User: How does a small helical binder cover a surface that mixes greasy side chains with charges and backbone groups that prefer water? The target is lactaldehyde reductase (propanediol oxidoreductase) from Enterobacterales.

Target sequence: MALGQYVAGMGFSNVGLGLVHGMAHPLGAFYNTPHGVANAILLPHVMRYNADFTGEKYRDIARVMGVKVEGMSLEEARNAAVEAVFALNRDVGIPPHLRDVGVRKEDIPALAQAALDDVCTGGNPREATLEDIVELYHTGLVNALM

Starting binder: SSKLEKIIIKAVRFVLFLLDFIVDAADEEEVEELLDAYLARLDDLLGDPDDPEVREAKRELKKARRYVRKRRSR

Predicted starting complex, target first:
């Protein structure tokens, strides 16, 4: 069991916003992307990445966003939270993919290294590796809204 | 308008709930930036500022922003 899963029961204060920040910041430097838009695009992907390390917190997120979460398994509640954020992004008109804000596939290695340098100091509930961050950028680049 | 009200309530509840996770000033700035992005997109969706329902929705979003800012300063 990864250390990050053990910490998730205690680490609700570290919901993964540090990794969102670390991944969003290079987008401003490379593409002049507004920070809030980059944060919004990346957030549900990073939430999915961290989900198993957040205890029951995502059930609470889904509940405050209007999902009836009583009776859901932990996995179901976590998925509902992530889906609710994707849905909120769609409803408010956030661009759905990183490519929609100019991110290029060939820049991902450099973007991921810059993000890793930030996330190592941010206290993310799940330990992020360079490979994980590369995969997150690829997922955000082309993955359709769920 | 009740559709837009639901969207605003979801955005506000989500942002306020994320603040309960925050222990770090950088994370608070990210939540404020996320709220600002949602406000900007909702301004685009709401259309004519002369519509009373649009004005009310924008006031609710501004209240949420002030609350987030006030919480950061505590």
């Amino acid at each position: 069991m990864a250390l990050g899963q053990y910490v998730a029961g205690m680490g609700f204060s570290n919901v993964g916003l540090g990794l969102v920040h670390g991944m969003a910041h290079p987008l401003g430097a490379f593409y002049n992307t507004p920070h809030g838009v980059a944060n919004a695009i990346l957030l549900p992907h990073v939430m999915r990445y961290n989900a198993d390390f957040t205890g029951e917190k995502y059930r609470d997120i889904a509940r405050v966003m209007g999902v009836k979460v009583e009776g859901m398994s932990l996995e179901e509640a976590r998925n509902a939270a992530v889906e609710a954020v994707f849905a909120l992004n769609r409803d408010v008109g956030i661009p759905p993919h990183l490519r929609d804000v100019g991110v290029r596939k060939e820049d991902i290695p450099a973007l991921a290294q810059a993000a890793l340098d930030d996330v190592c100091t941010g206290g993310n509930p799940r330990e992020a590796t360079l490979e994980d961050i590369v995969e997150l950028y690829h997922t955000g680049l082309v993955n359709a809204l769920m | 308008s009740s559709k837009l009200e639901k969207i605003i309530i979801k955005a506000v509840r989500f942002v306020l709930f994320l603040l309960d996770f925050i222990v770090d000033a950088a994370d608070e700035e990210e939540v404020e930036e996320l709220l600002d992005a949602y406000l900007a997109r909702l301004d685009d969706l709401l259309g004519d500022p002369d519509d009373p329902e649009v004005r009310e929705a924008k006031r609710e979003l501004k209240k949420a922003r002030r609350y987030v800012r006030k919480r950061r300063s505590r």

Model: It has to bury nonpolar groups while leaving polar ones a partner or access to solvent. Here the binder's first helix lies along the target's Ile61, Val64 and Leu88, and its second runs from the target's His21 to Val92. All structures and outcomes are computed, so every verdict on binding reflects a scored model of the interface and no measurement.

User: What does V23E do? The binder's Val23 sits in a loop, just grazing the target's Ser13.

Model: Predicted binding is improved, and this becomes the running best. Glu23 rests against the target's Gly9, while the binder's Lys10 reaches Leu88 and its Arg13 hydrogen-bonds to the Val64 backbone. A polar side chain may suit this lightly buried loop.

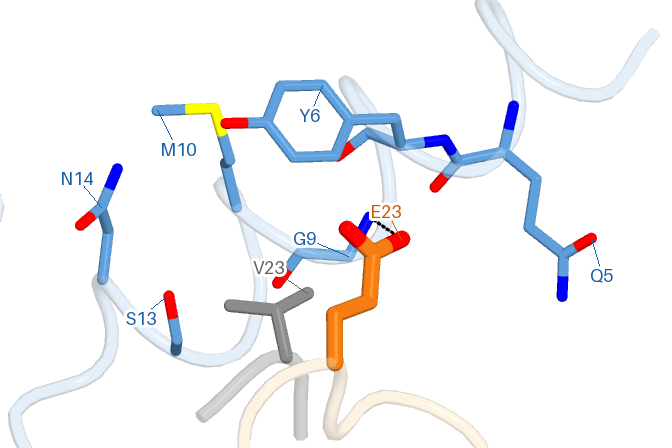
V23E near the target's Gly9 and Ser13, with the old side chain gray, the new one orange and target residues blue. Each close-up shows one of several predicted models, with close polar atoms joined by dashes; only those that persist from model to model count as bonds in the text.

User: And Y38P+R41K, in the second helix? Tyr38 lies against the target's Leu88, Val92 and Ile94 and hydrogen-bonds to Asn89; Arg41 covers Val92, Gly93 and Ile94.

Model: The pair ranks far worse, with no reliable bound structure. Proline removes the aromatic ring and tends to disrupt helices, making it the likelier culprit, but the two effects cannot be separated.

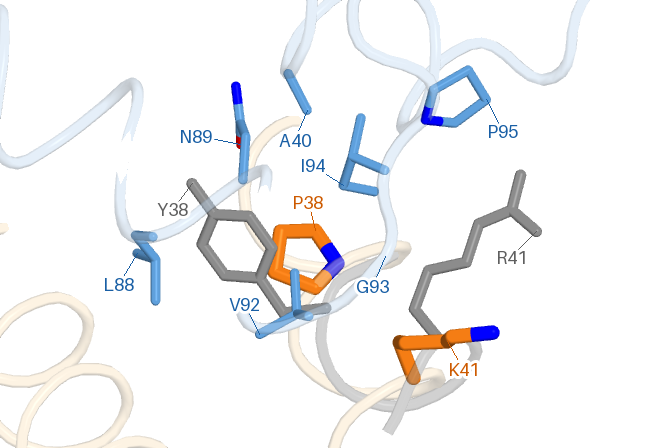
Y38P+R41K beside the target's Leu88, Asn89, Val92, Gly93 and Ile94.

User: What about E23T, replacing the glutamate that meets the target's Gly9?

Model: Predicted binding is essentially unchanged, so Glu23 stays. Thr23 has no lasting target contact, and the binder's Lys10 leaves Leu88. Neither those contacts nor the negative charge seems essential.

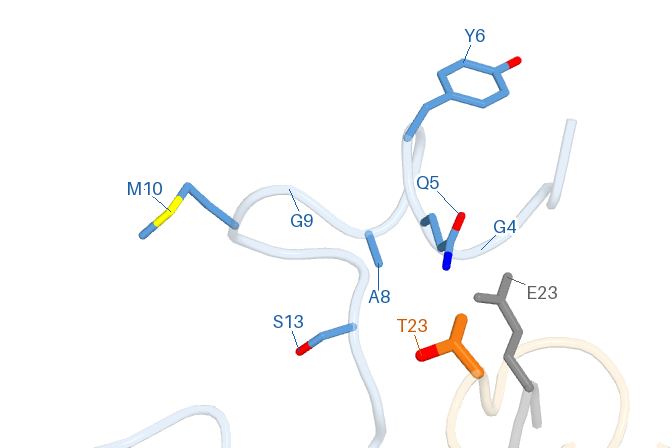
E23T near the target's Gly9, Met10 and Ser13.

User: In the first helix, Phe14 nestles among the target's Leu43, Ile61, Met65, Val85 and Leu88. How does F14Q fare?

Model: It comes out far behind in the prediction, and the binder cannot be placed with confidence. Glutamine probably fills this hydrophobic pocket poorly, and its amide would give up water with little in return.

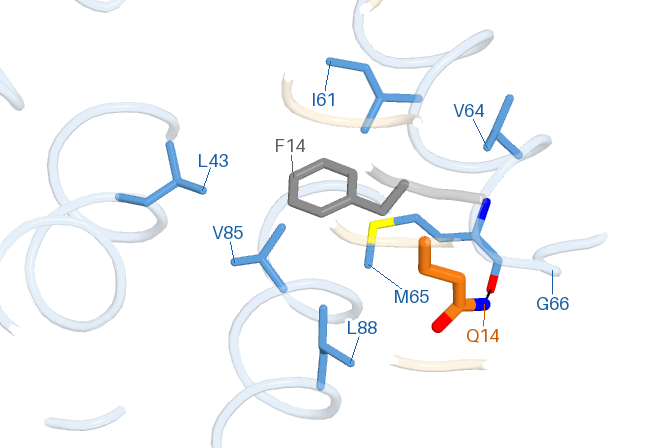
F14Q among the target's Leu43, Ile61, Met65, Val85 and Leu88.

User: The binder's Arg13 leans on the target's Val64 and hydrogen-bonds to its backbone. What happens with R13G?

Model: This is expected to hurt greatly, and the model settles on no dependable arrangement. Glycine gives up the side-chain contacts and makes a helix more flexible; either might matter in this particular design.

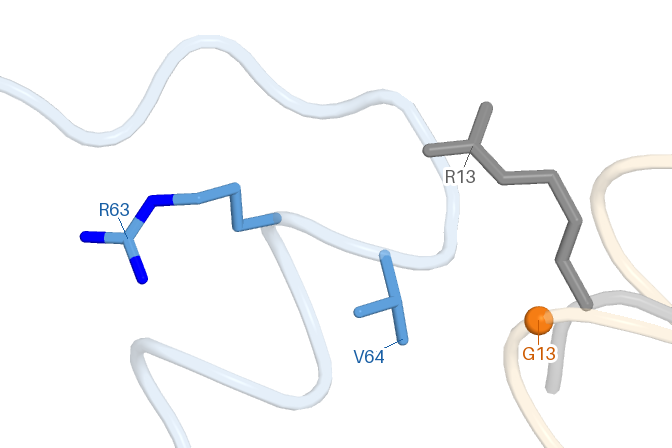
R13G next to the target's Arg63 and Val64.

User: And L45S? Leu45, in the second helix, touches the target's Val92.

Model: The variant ranks better, so Ser45 joins Glu23 in the running best. Serine makes no consistent target contact, and the binder also loses its Glu23 contact with Gly9 and its Tyr38 hydrogen bond to Asn89. The contacts do not explain the gain.

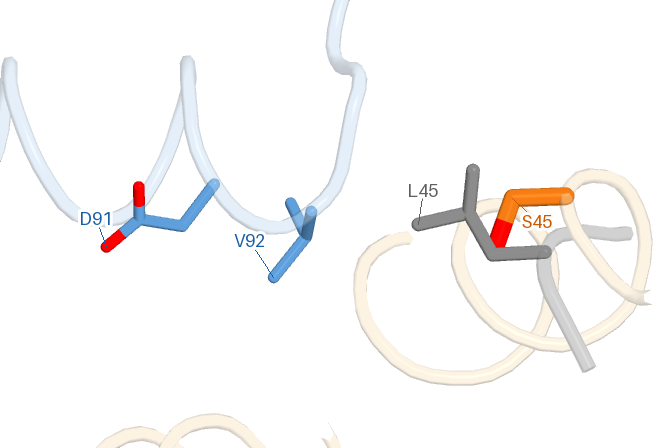
L45S near the target's Asp91 and Val92.

User: The binder's Glu23 now only brushes the target's Val7. What does E23L do?

Model: Predicted binding is sharply reduced, with no trustworthy placement. Since glutamate and threonine both serve here, a greasy leucine may be poorly suited to the loop, though so faint a contact says little about why.

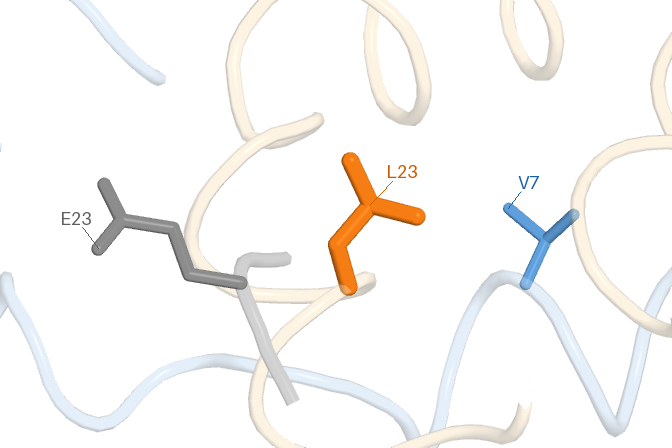
E23L beside the target's Val7.

User: How about D27L? Asp27, in the second helix, sits against the target's Leu17.

Model: It comes out ahead in the prediction and is carried forward. Leu27 meets the same target leucine, so the likely gain is chemical: two hydrocarbon side chains can exclude water together without the cost of shielding a carboxylate.

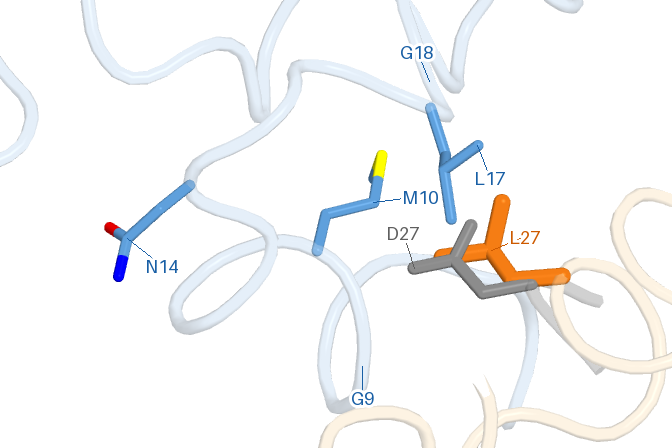
D27L by the target's Leu17 and Gly18.

User: What of R13G+F21N, both in the first helix? Arg13 rests on the target's Val64, and Phe21 on Lys57.

Model: The pair is superior by the score, and both enter the running best. Gly13 hardly reaches Val64, while Asn21 hydrogen-bonds to Lys57. The binder's Glu30 gains a backbone hydrogen bond with the target's Asn39, and its Ile22 leaves Leu17.

A polar partner plausibly suits the lysine's charged tip. But F21N is not seen alone, and L45S and D27L have arrived since R13G ranked far worse, so neither substitution can take the credit. The effect of Gly13 apparently depends on the surrounding sequence.

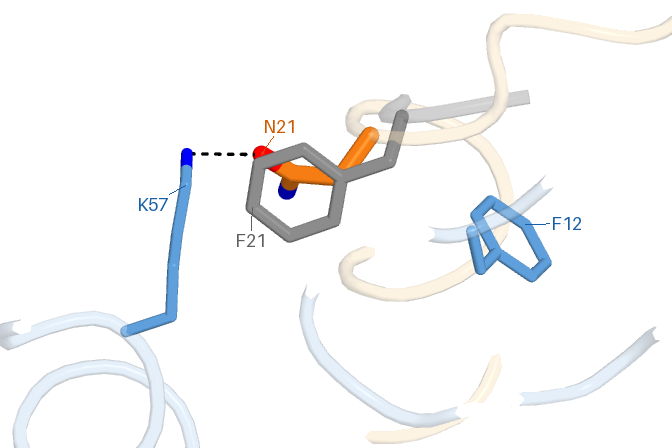
F21N near the target's Phe12 and Lys57.

User: What does F14Q do in this background, where Phe14 contacts the target's Leu43, Ile61, Met65 and Val85?

Model: Again it ranks far worse and yields no convincing complex. The same result in two backgrounds suggests that the pocket needs a large nonpolar occupant.

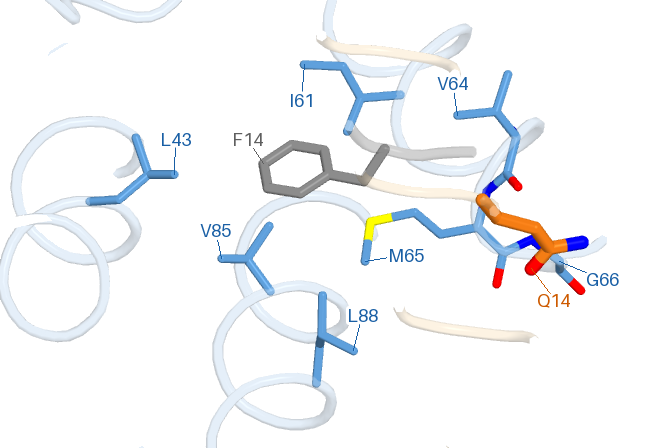
F14Q laid onto the earlier design's pose, among the target's Leu43, Ile61, Met65 and Val85.

User: And R41H? The binder's Arg41 now lies over the target's Gly93 and Pro95, hydrogen-bonding to the Gly93 backbone.

Model: The two rank about level, and Arg41 is retained. His41 sits against Gly93 and Ile94 without the hydrogen bond, which suggests that covering this target loop is enough.

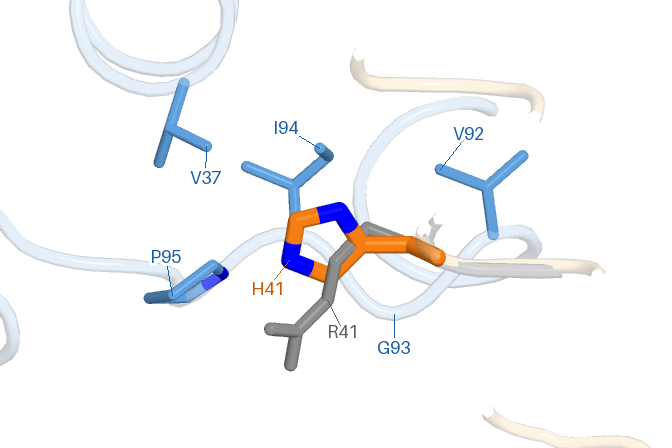
R41H alongside the target's Gly93, Ile94 and Pro95.

User: Ala11, in the first helix, faces the target's Leu88. What is the result of A11Y?

Model: It is far inferior by the score, and the binder's position becomes uncertain. Alanine probably lets the helix approach closely, leaving no room for a tyrosine ring.

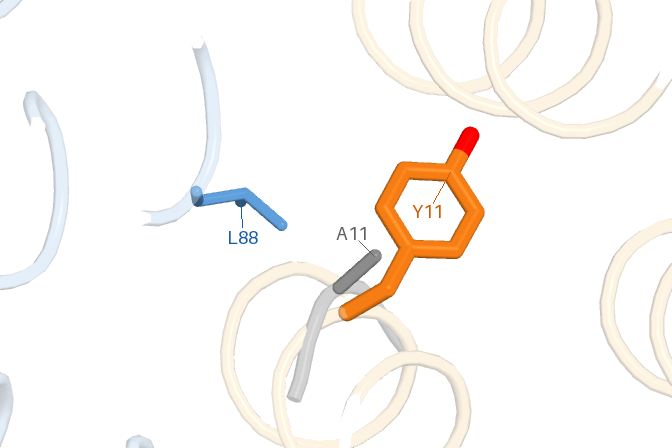
A11Y facing the target's Leu88.

User: What about L42S, where the second helix's Leu42 presses on the target's Val92?

Model: Predicted binding is greatly reduced. Ser42 scarcely reaches Val92, and the binder's Tyr38 loses contact with Ile94. Unlike Leu45 a turn away, this leucine seems to supply needed hydrophobic cover and may help seat the tyrosine.

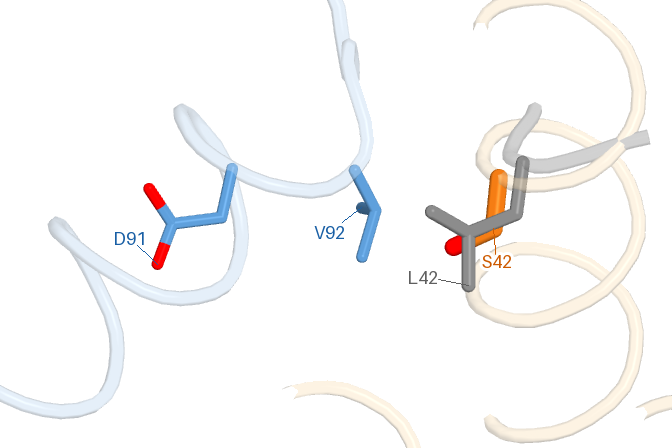
L42S near the target's Asp91 and Val92.

User: And L42R, replacing that same leucine against the target's Val92?

Model: That also falls far behind in the prediction. Arg42 does touch Val92 and hydrogen-bonds to the target's Asp91 backbone, and the binder's Lys10 gains a salt bridge to Asp91. Yet Tyr38 again loses Ile94. Added polar contacts apparently cannot replace leucine's nonpolar fit.

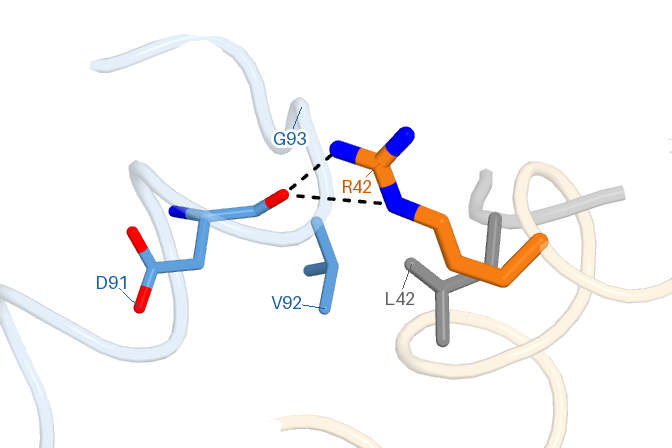
L42R beside the target's Asp91, Val92 and Gly93.

User: How does E23Y fare? The binder's Glu23 is now skimming the target's Gly9, Met10 and Gly11.

Model: It is expected to hurt badly, and no credible binding geometry emerges. Taken with leucine, this suggests that the loop tolerates bulky hydrophobic side chains poorly.

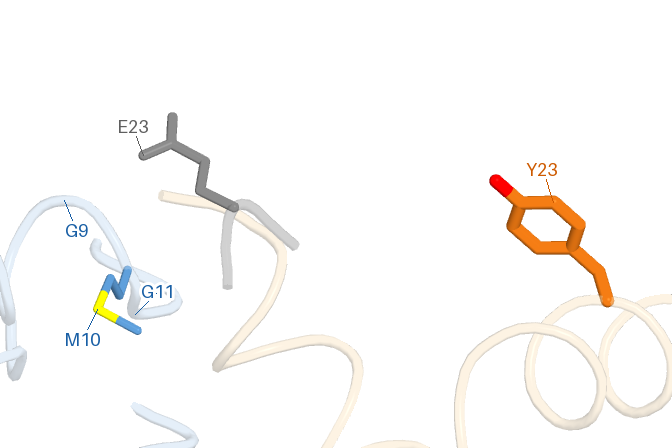
E23Y laid onto the earlier design's pose, near the target's Gly9, Met10 and Gly11.

User: What does N21T do, given the hydrogen bond from the binder's Asn21 to the target's Lys57?

Model: It makes no real difference to predicted binding, so Asn21 remains. Thr21 hydrogen-bonds to the target's Ser13 backbone instead, while the binder's Phe17 picks up Lys57 and its Leu27 loses Gly18. A small polar residue seems able to find either partner.

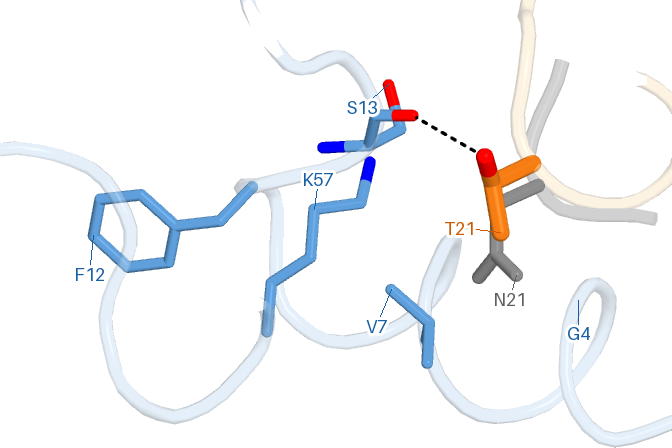
N21T near the target's Ser13 and Lys57.

User: Which design is best overall?

Model: The one carrying R13G+F21N+V23E+D27L+L45S. It ranks far better than the start and has a confidently predicted interface.

Final binder: SSKLEKIIIKAVGFVLFLLDNIEDAALEEEVEELLDAYLARLDDSLGDPDDPEVREAKRELKKARRYVRKRRSR

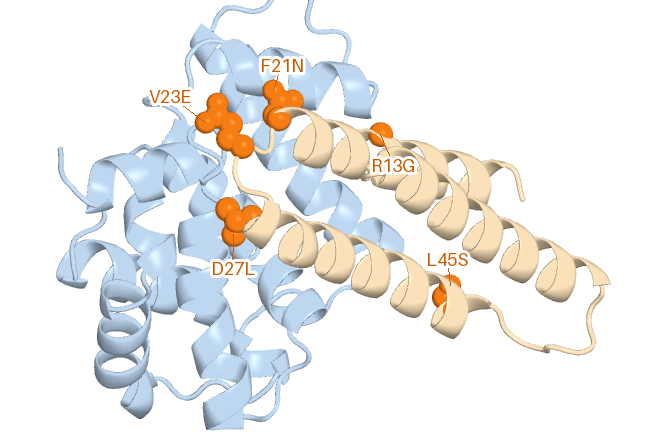
The final complex, with the target pale blue, the binder pale orange and side chains that differ from the start as orange spheres.

User: So what does this target want from a binder?

Model: The predictions favor a hydrophobic core spanning both binder helices. On the first, they favor Phe14 in the target's pocket of Leu43, Ile61, Met65 and Val85, and a small residue at 11 opposite Leu88. On the second, they favor leucine at 27 against the target's Leu17 and at 42 against Val92. The binder's Tyr38 covers Leu88, Val92 and Ile94, though its role is never isolated. Its Phe17, on Asp60, Ile61 and Val64, and its Glu30, hydrogen-bonded to His21, His35 and Asn39, also carry the modelled interface but are never varied.

Around that core, polar binder residues do well in the predictions: asparagine or threonine at 21, glutamate or threonine at 23, arginine or histidine at 41, and serine at 45. Gly13 is supported only in the later background, together with Asn21. The predictions disfavor polar replacements at 14 and 42, even when new hydrogen bonds form, as well as a large ring at 11, bulky hydrophobes at 23 and probably proline at 38.